Nanobody design against a CYTH domain-containing protein

The target was a CYTH domain-containing protein from an unclassified Oleiphilus.

Target sequence: MPKEIELKLSVVGESLAVLESLEACLSNQGFVLELQRKPLQNIYYDTPDKILNQHRMALRVRKKGDAFIQTLKTKGKSVSGLSERGEWEWELADNKLDISLLEGLDVWPEGMNLESLNAVFETNFVRHQVLIEWQGSEIELAFDQGEVLSKGKCLPIKEIELELMSGEVEALKSLAAVLGQAIHLKASDTSKAERGYSLLAAS

Starting nanobody sequence: QLQLVESGGGLVQAGGSLRLSCTASGSTYAMGWFRQGPGKEREFVASIGWNSGRTYYVDSVKGRFTISRDNAKNTLYLQMNSLKSEDTAVYYCAATTSRIPRPLDHWGKGTRVTVSS

Structure prediction before any mutation:
Amino acid sequence: MPKEIELKLSVVGESLAVLESLEACLSNQGFVLELQRKPLQNIYYDTPDKILNQHRMALRVRKKGDAFIQTLKTKGKSVSGLSERGEWEWELADNKLDISLLEGLDVWPEGMNLESLNAVFETNFVRHQVLIEWQGSEIELAFDQGEVLSKGKCLPIKEIELELMSGEVEALKSLAAVLGQAIHLKASDTSKAERGYSLLAAS
Amino acid sequence: QLQLVESGGGLVQAGGSLRLSCTASGSTYAMGWFRQGPGKEREFVASIGWNSGRTYYVDSVKGRFTISRDNAKNTLYLQMNSLKSEDTAVYYCAATTSRIPRPLDHWGKGTRVTVSS
């Protein structure tokens, strides 16, 4: 099972210049790079009784330009912003959940009815990202800004994610410390999906 | 082993101009300028990417300094206009040979710039 290892950092406060501050911080560290802007639209799916959420799983279809990506994330661990989760991804032909891709997996809780999956909430945000090397490790750095949407309510998304592509977890922590000198950041163990479910429950 | 040789430093009156050069002994993927003033830590000044040509500047030099390069000569330039006394420093050329962005990790010996009032 493929694993995702990342460090999530929420941006504290209402600063409008976070992207500029991030770029300045990286330049000061001697990086020469360009962050790639990617609008991302996501629809999350669960059963009527939210069986996936009960088991700390998340299922989504993401529109990324003209591509559609189905993602299943499984139960993982998160401590002080650092998380590790299992993750499957499939490319889709259109913006519709493909249940047939899920039927062969052995991760489903007892009583799971894949045919009852329906849309439960959305997230819409712009990602600015780049792959970098830091202290011998390869890290995908992303700044996400947008919102979680459910039934006419919303919550903000404003966060940096540092994903370990190869190397050592300590490089994530080291980079986060450097970024924290330029941007008011707080480690967060709350995924975008968890925020979506919290908004859904309040409604 | 990549070598970087700076030139063009000197004494200049405030409001004046200087042009720094840095010649690399081989190909690079990014180059930049750093400086260290008296009693201060080394700080970033400007950088330019090999393929993209995208430039970055520290705020204190924006509008006054221009970084450029000549790929055929493996040479980096820093045009410094409207110089101020606080620009007094040893200026270092730095580069990387890595295609994946990482902090610049090859350094020259520096060239001294002194701005008199």

All structures, and all gains, losses and unchanged results in binding, were computed rather than measured.

The first design introduced P103T into the starting nanobody, where P103, in the CDR3 loop (numbering is sequential along each chain), rested against target F31 and W134. Predicted binding was much weaker. The variant could not be placed reliably on the target. Threonine probably lacked both the backbone restraint of proline and its fit against aromatic rings. The start remained the running best.

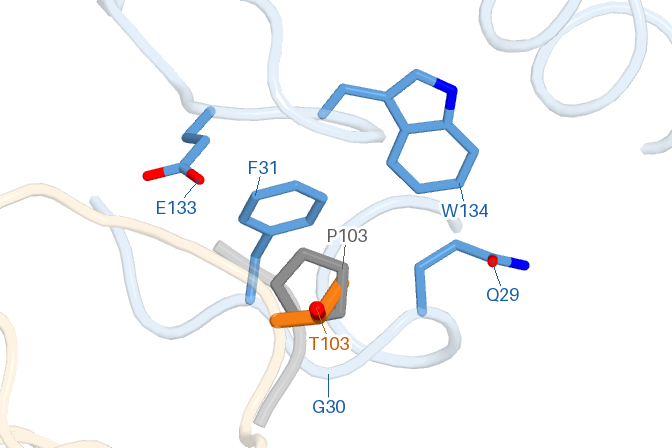
P103T beside target F31 and W134, with the old side chain in gray, the new one in orange and target residues in blue. In every panel, a dashed line is a polar contact in that particular model; the text goes by what most predictions agree on, which may be fewer bonds.

S47R/P103M/L104F changed binder S47, which touched target V32, along with P103 and L104, whose backbone hydrogen-bonded to that of target G30. The combination was computed to be highly unfavorable. No dependable binding geometry emerged. The larger side chains may have crowded the target's G30–E34 loop, though their effects could not be separated.

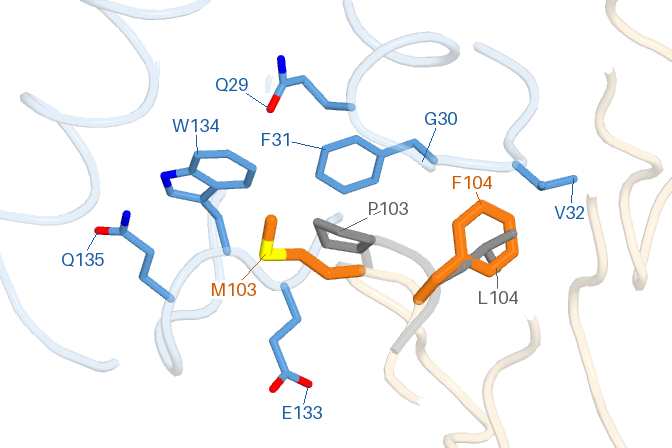
P103M and L104F overlaid on the earlier pose, near target G30, F31 and W134.

P101I replaced a CDR3 proline that contacted target L33 and shared a backbone hydrogen bond with target E133. Predicted binding went down. I101 kept both interactions, reached target V130 and added a backbone hydrogen bond to target L131. Binder W50 and N51 gained hydrogen bonds to target E34, and binder F34 met target V32, but binder P103 lost target W134. That loss, or a more flexible loop, may have outweighed the added contacts.

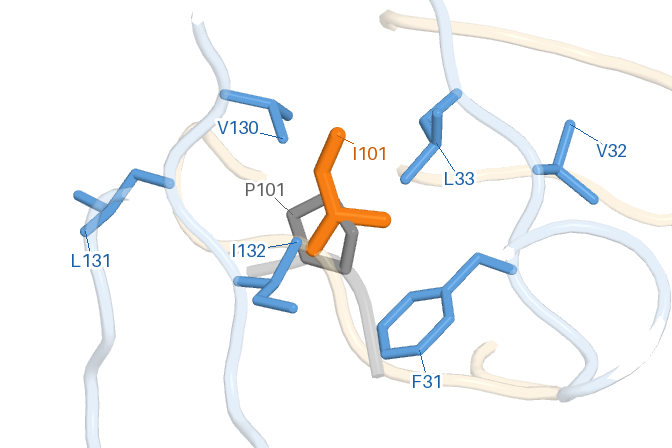
P101I with target L33, V130 and L131.

R102D/L104K reversed the charge of binder R102, which formed a salt bridge with target E133, and put a lysine at the position bonded to target G30. The pair was predicted to diminish binding sharply. Its contacts were too uncertain to read, but an aspartate facing the target glutamate would plausibly have turned attraction into repulsion.

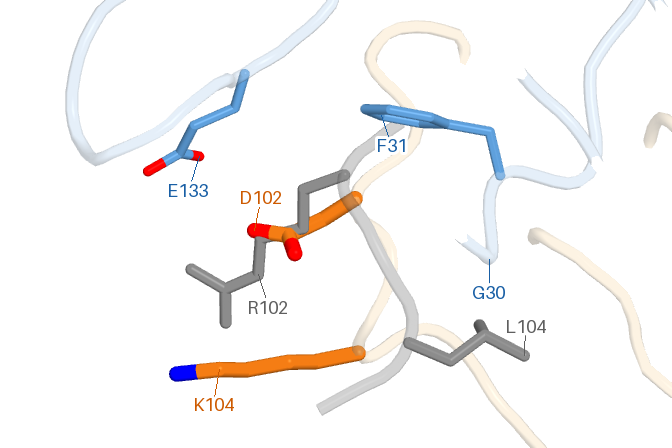
R102D and L104K with target G30, F31 and E133.

R54K exchanged one basic residue for another in CDR2, where R54 formed a salt bridge with target E23. Predicted binding was essentially unchanged. K54 gave up the bridge and lay against target E34, suggesting that the ion pair contributed little or was easily compensated. The mutation was not kept.

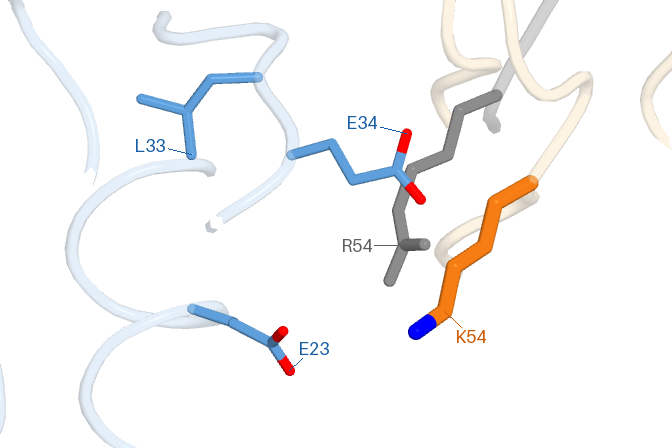
R54K with target E23, L33 and E34.

R54Y/R102Y substituted tyrosines for the binder arginines paired with target E23 and E133. Predicted binding was greatly reduced, and the complex had no trustworthy arrangement. Since R54K had shed the first salt bridge without evident cost, loss of the second was the likelier cause.

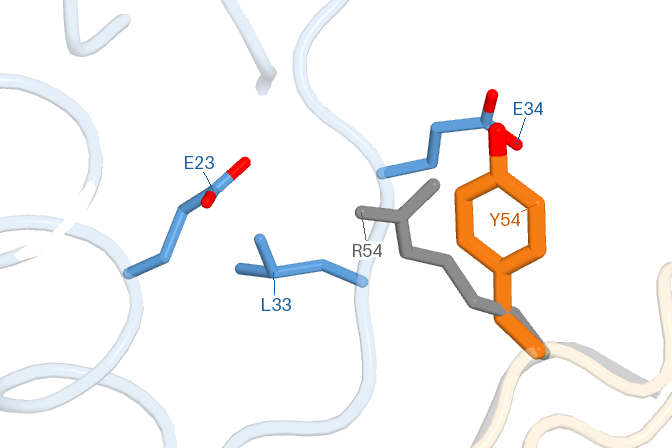
R54Y superimposed on the earlier pose, near target E23, L33 and E34.

I48F/R54Y/P103F placed aromatic rings at binder I48, which only grazed target V32, at R54, the partner of target E23, and at P103, beside target F31 and W134. This was computed to be strongly unfavorable. New contacts could not be assigned. Phenylalanine may have been too large for the proline's site, although the other mutations could have contributed.

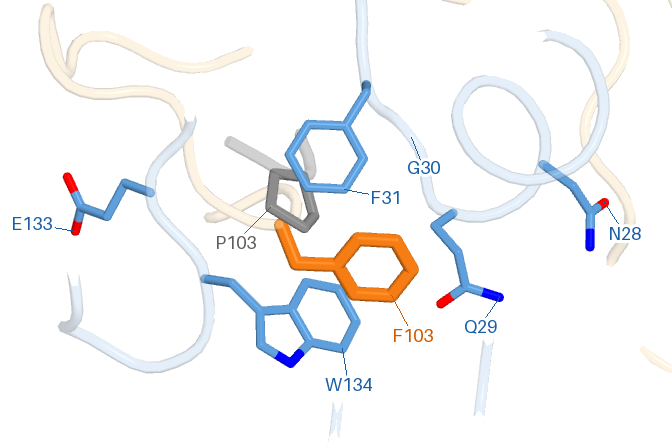
P103F overlaid on the earlier pose, near target G30, F31 and W134.

G49F/I100K/P101D altered binder G49, at the fringe of target V32, I100, which lay along target strand residues L131, I132 and E133, and P101, next to target L33 and E133. Predicted binding went down steeply. The nanobody's placement was uncertain. Burying charges against a largely nonpolar patch was a likely cost, as was the added bulk at position 49.

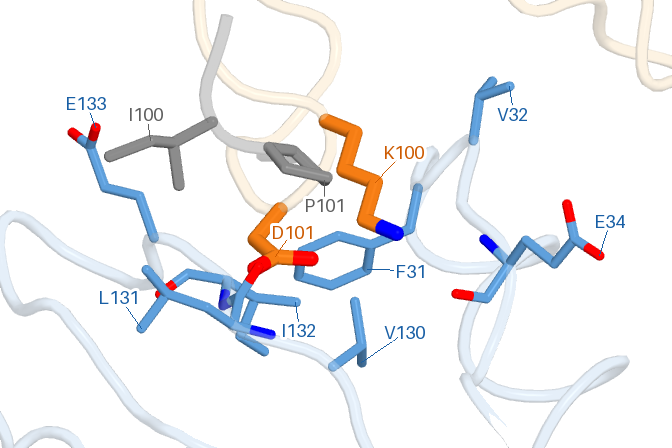
I100K and P101D set on the earlier pose, with target V130, L131, I132 and E133.

P101L put leucine in place of the proline that met target L33 and the backbone of target E133. Predicted binding was weaker than for the start, still the running best. No reliable complex was obtained. Together with P101I, this suggested that hydrophobicity alone could not replace proline's shape and rigidity.

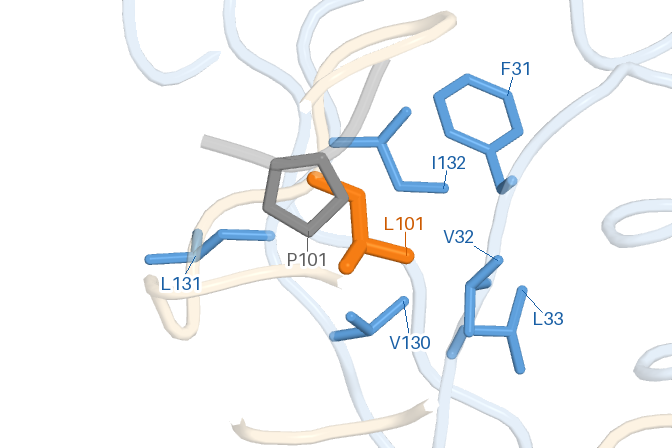
P101L among target L33, V130, L131 and I132.

S98T/P103S combined a mutation at binder S98, which had no consistent target contact, with serine at the proline facing target F31 and W134. The design was predicted to diminish binding severely. Its binding mode was unresolved. The resemblance to P103T pointed to the lost proline more than to the conservative change at 98.

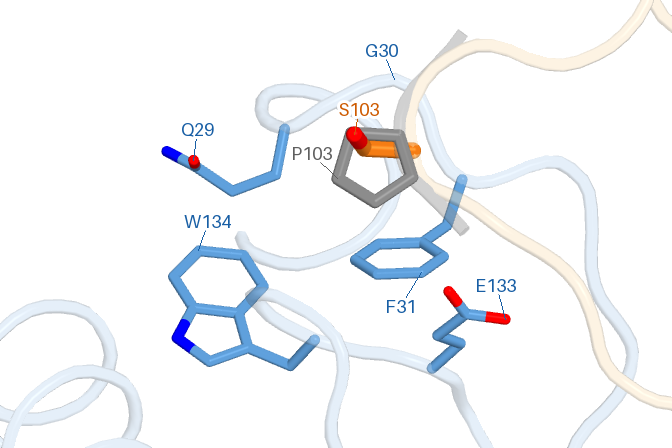
P103S with target F31, E133 and W134.

I100T/D105N shortened the binder side chain covering target L131 to E133 and neutralized binder D105, which made no lasting contact with the target. Predicted binding was far weaker. No clear interface was available to inspect. Threonine may have covered the strand poorly, or D105 may have helped shape CDR3.

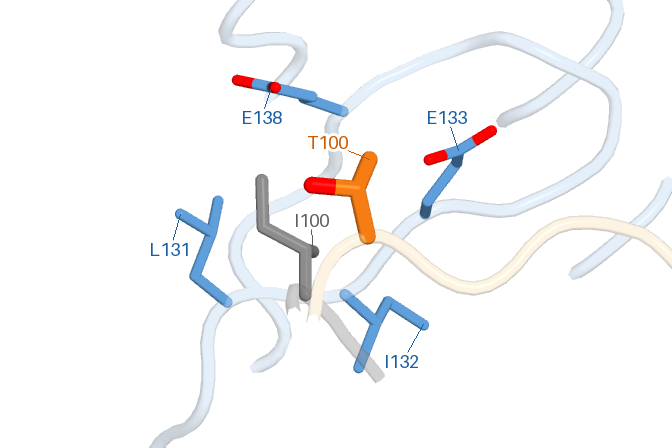
I100T overlaid on the earlier pose, beside target L131, I132, E133 and E138.

Y56V/I100H/L104E changed binder Y56, hydrogen-bonded to the backbone of target L33, together with I100 on the target strand and L104 at target G30. The set was computed to be very unfavorable, with no credible docked structure. Replacing hydrophobic CDR3 residues with polar ones was a possible reason, but no mutation was tested alone.

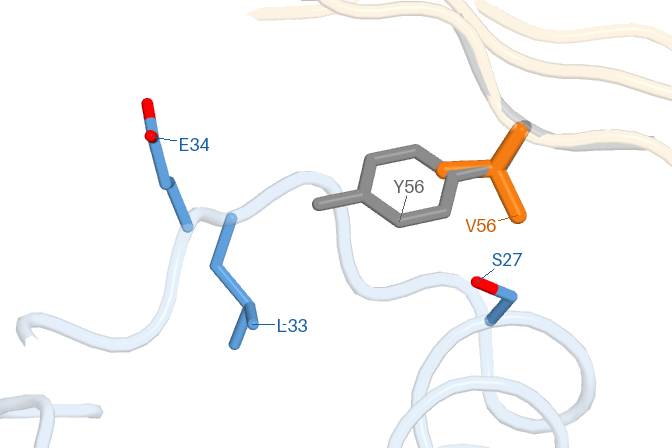
Y56V set on the earlier pose, near target S27, L33 and E34.

S47P/R102L replaced the binder serine against target V32 and the arginine paired with target E133. Predicted binding was reduced by a wide margin. The orientation on the target was left in doubt. Leucine could not form the salt bridge, and proline might also have distorted the framework strand.

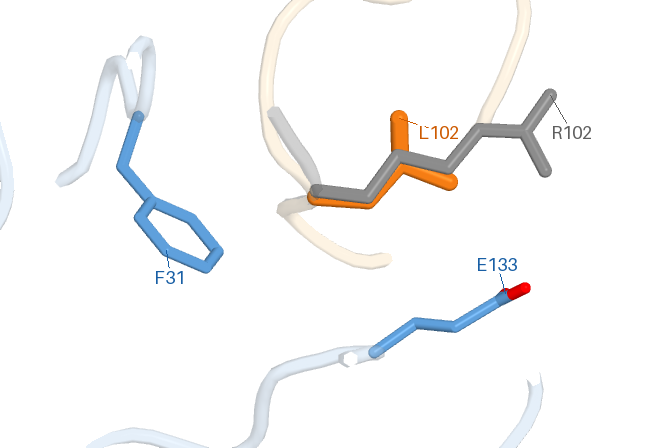
R102L with target F31 and E133.

A30N/D105T enlarged binder A30, which sat against target V32, and changed D105, which lacked a regular target partner. Predicted binding went down heavily. The interface could not be defined. Asparagine may have been too large and polar beside the valine, though a structural role for D105 again remained possible.

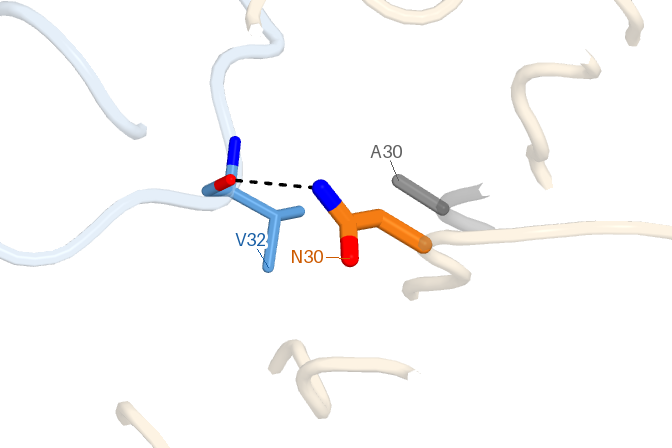
A30N next to target V32.

Y56F/I100M removed the binder hydroxyl that bonded to the backbone of target L33 and lengthened the side chain lying on target L131, I132 and E133. Predicted binding was improved, and this became the running best. F56 leaned on target L33 without the hydrogen bond, while M100 kept the strand contacts and extended to target E138. Flexible, nonpolar methionine may have covered the strand better, but either mutation could have supplied the gain.

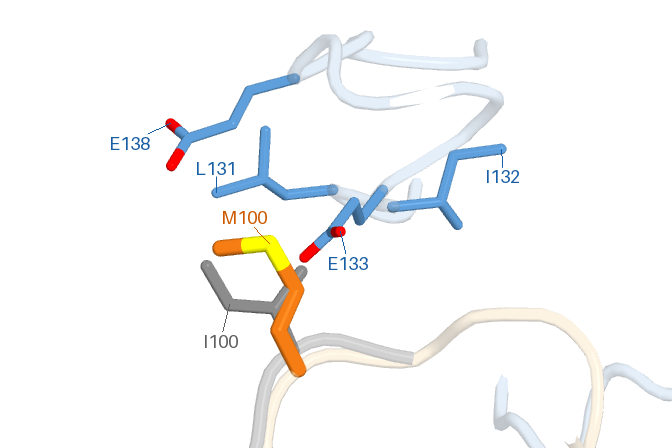
I100M along target L131, I132, E133 and E138.

On that background, G49A/P103S/L104A changed binder G49, marginally in contact with target V32, P103, against target F31 and W134, and L104, which now touched target V32 besides bonding to target G30. Predicted binding was much weaker than for the running best. No convincing placement was found. The result matched the earlier replacements of P103, and trimming L104 may have removed useful packing as well.

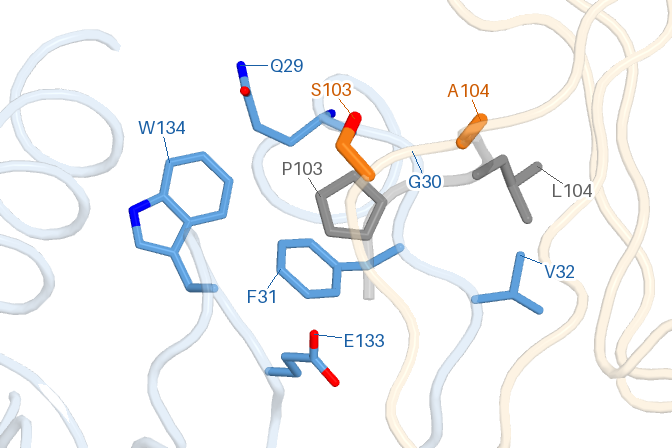
P103S and L104A superimposed on the earlier pose, with target G30, F31, V32 and W134.

S47G removed the binder side chain that pressed against target V32. It was predicted to boost binding and was carried forward with Y56F/I100M. G47 itself only brushed the valine, but binder F34 and P103 gained contact with target G30, and binder F56 with target V32. Removing the serine apparently let the target loop settle closer to the surrounding nanobody surface.

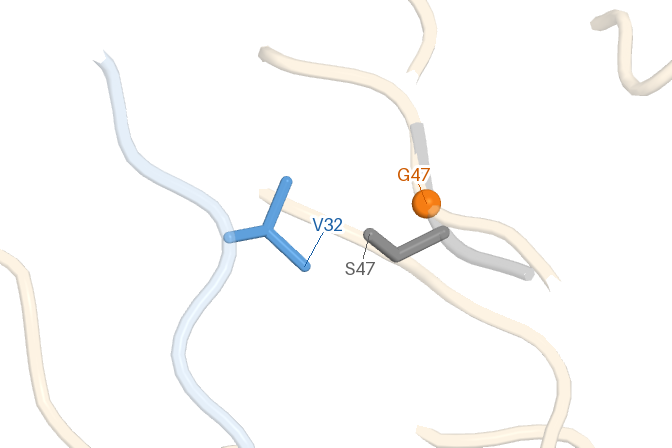
S47G next to target V32.

N51D/R54Y/F56Y changed binder N51, which had no persistent target contact, R54, which in the running best formed a salt bridge with target E34, and F56, which touched target V32 and L33. Predicted binding was stronger, making this the running best. Y54 lay across target V32, L33 and E34 and hydrogen-bonded to the L33 backbone, while the restored Y56 met target helix residues E23 and S27. D51 still had no stable partner, so contacts did not explain any part it played. The tyrosines may have worked together to cover loop and helix. The earlier losses involving R54Y thus probably reflected its companion mutations or the different background.

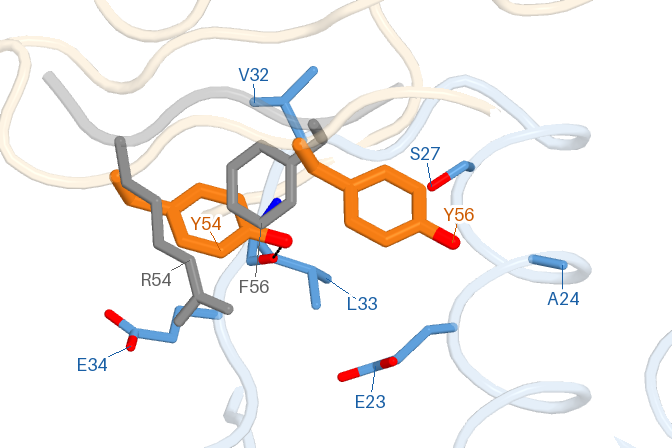
R54Y and F56Y with target E23, S27, V32, L33 and E34.

That design was the best overall, with a confidently modelled interface and far stronger predicted binding than the start. Its net mutations were S47G/N51D/R54Y/I100M, since position 56 had returned to tyrosine.

Final nanobody sequence: QLQLVESGGGLVQAGGSLRLSCTASGSTYAMGWFRQGPGKEREFVAGIGWDSGYTYYVDSVKGRFTISRDNAKNTLYLQMNSLKSEDTAVYYCAATTSRMPRPLDHWGKGTRVTVSS

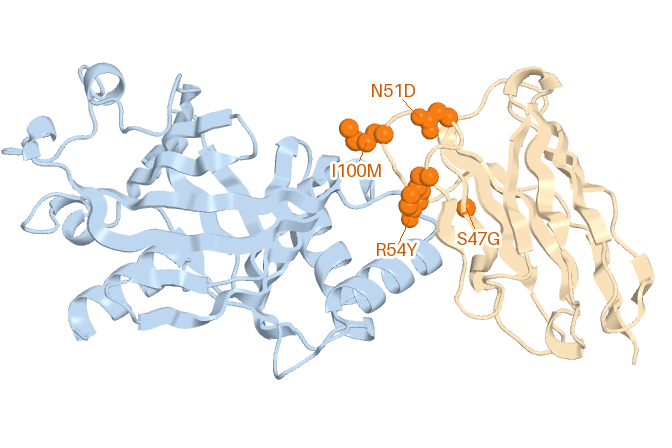
The whole final complex, with the target in pale blue, the nanobody in pale orange and side chains that differ from the start as orange spheres.

Overall, the predictions favored a binder whose CDR3 fitted against the target's G30–E34 loop and L131–W134 strand. They preferred a nonpolar residue such as methionine at binder position 100, prolines at 101 and 103, arginine at 102 to pair with target E133, and leucine at 104, with its backbone bonded to target G30. Single mutations supported the prolines, while the other preferences were inferred from combinations. Around target V32, the favored binder residues were small, with glycine at 47 and probably alanine at 30. Tyrosines at binder 54 and 56, introduced together with D51, suited the target loop and adjacent helix.

The predictions argued against replacing either proline, especially P103, and more tentatively against losing R102, putting polar or charged residues at 100 or 104, or adding bulk at 30, 47 or 49. Extra contacts alone were a poor guide: P101I added several and reduced predicted binding, whereas S47G improved it by removing a side chain.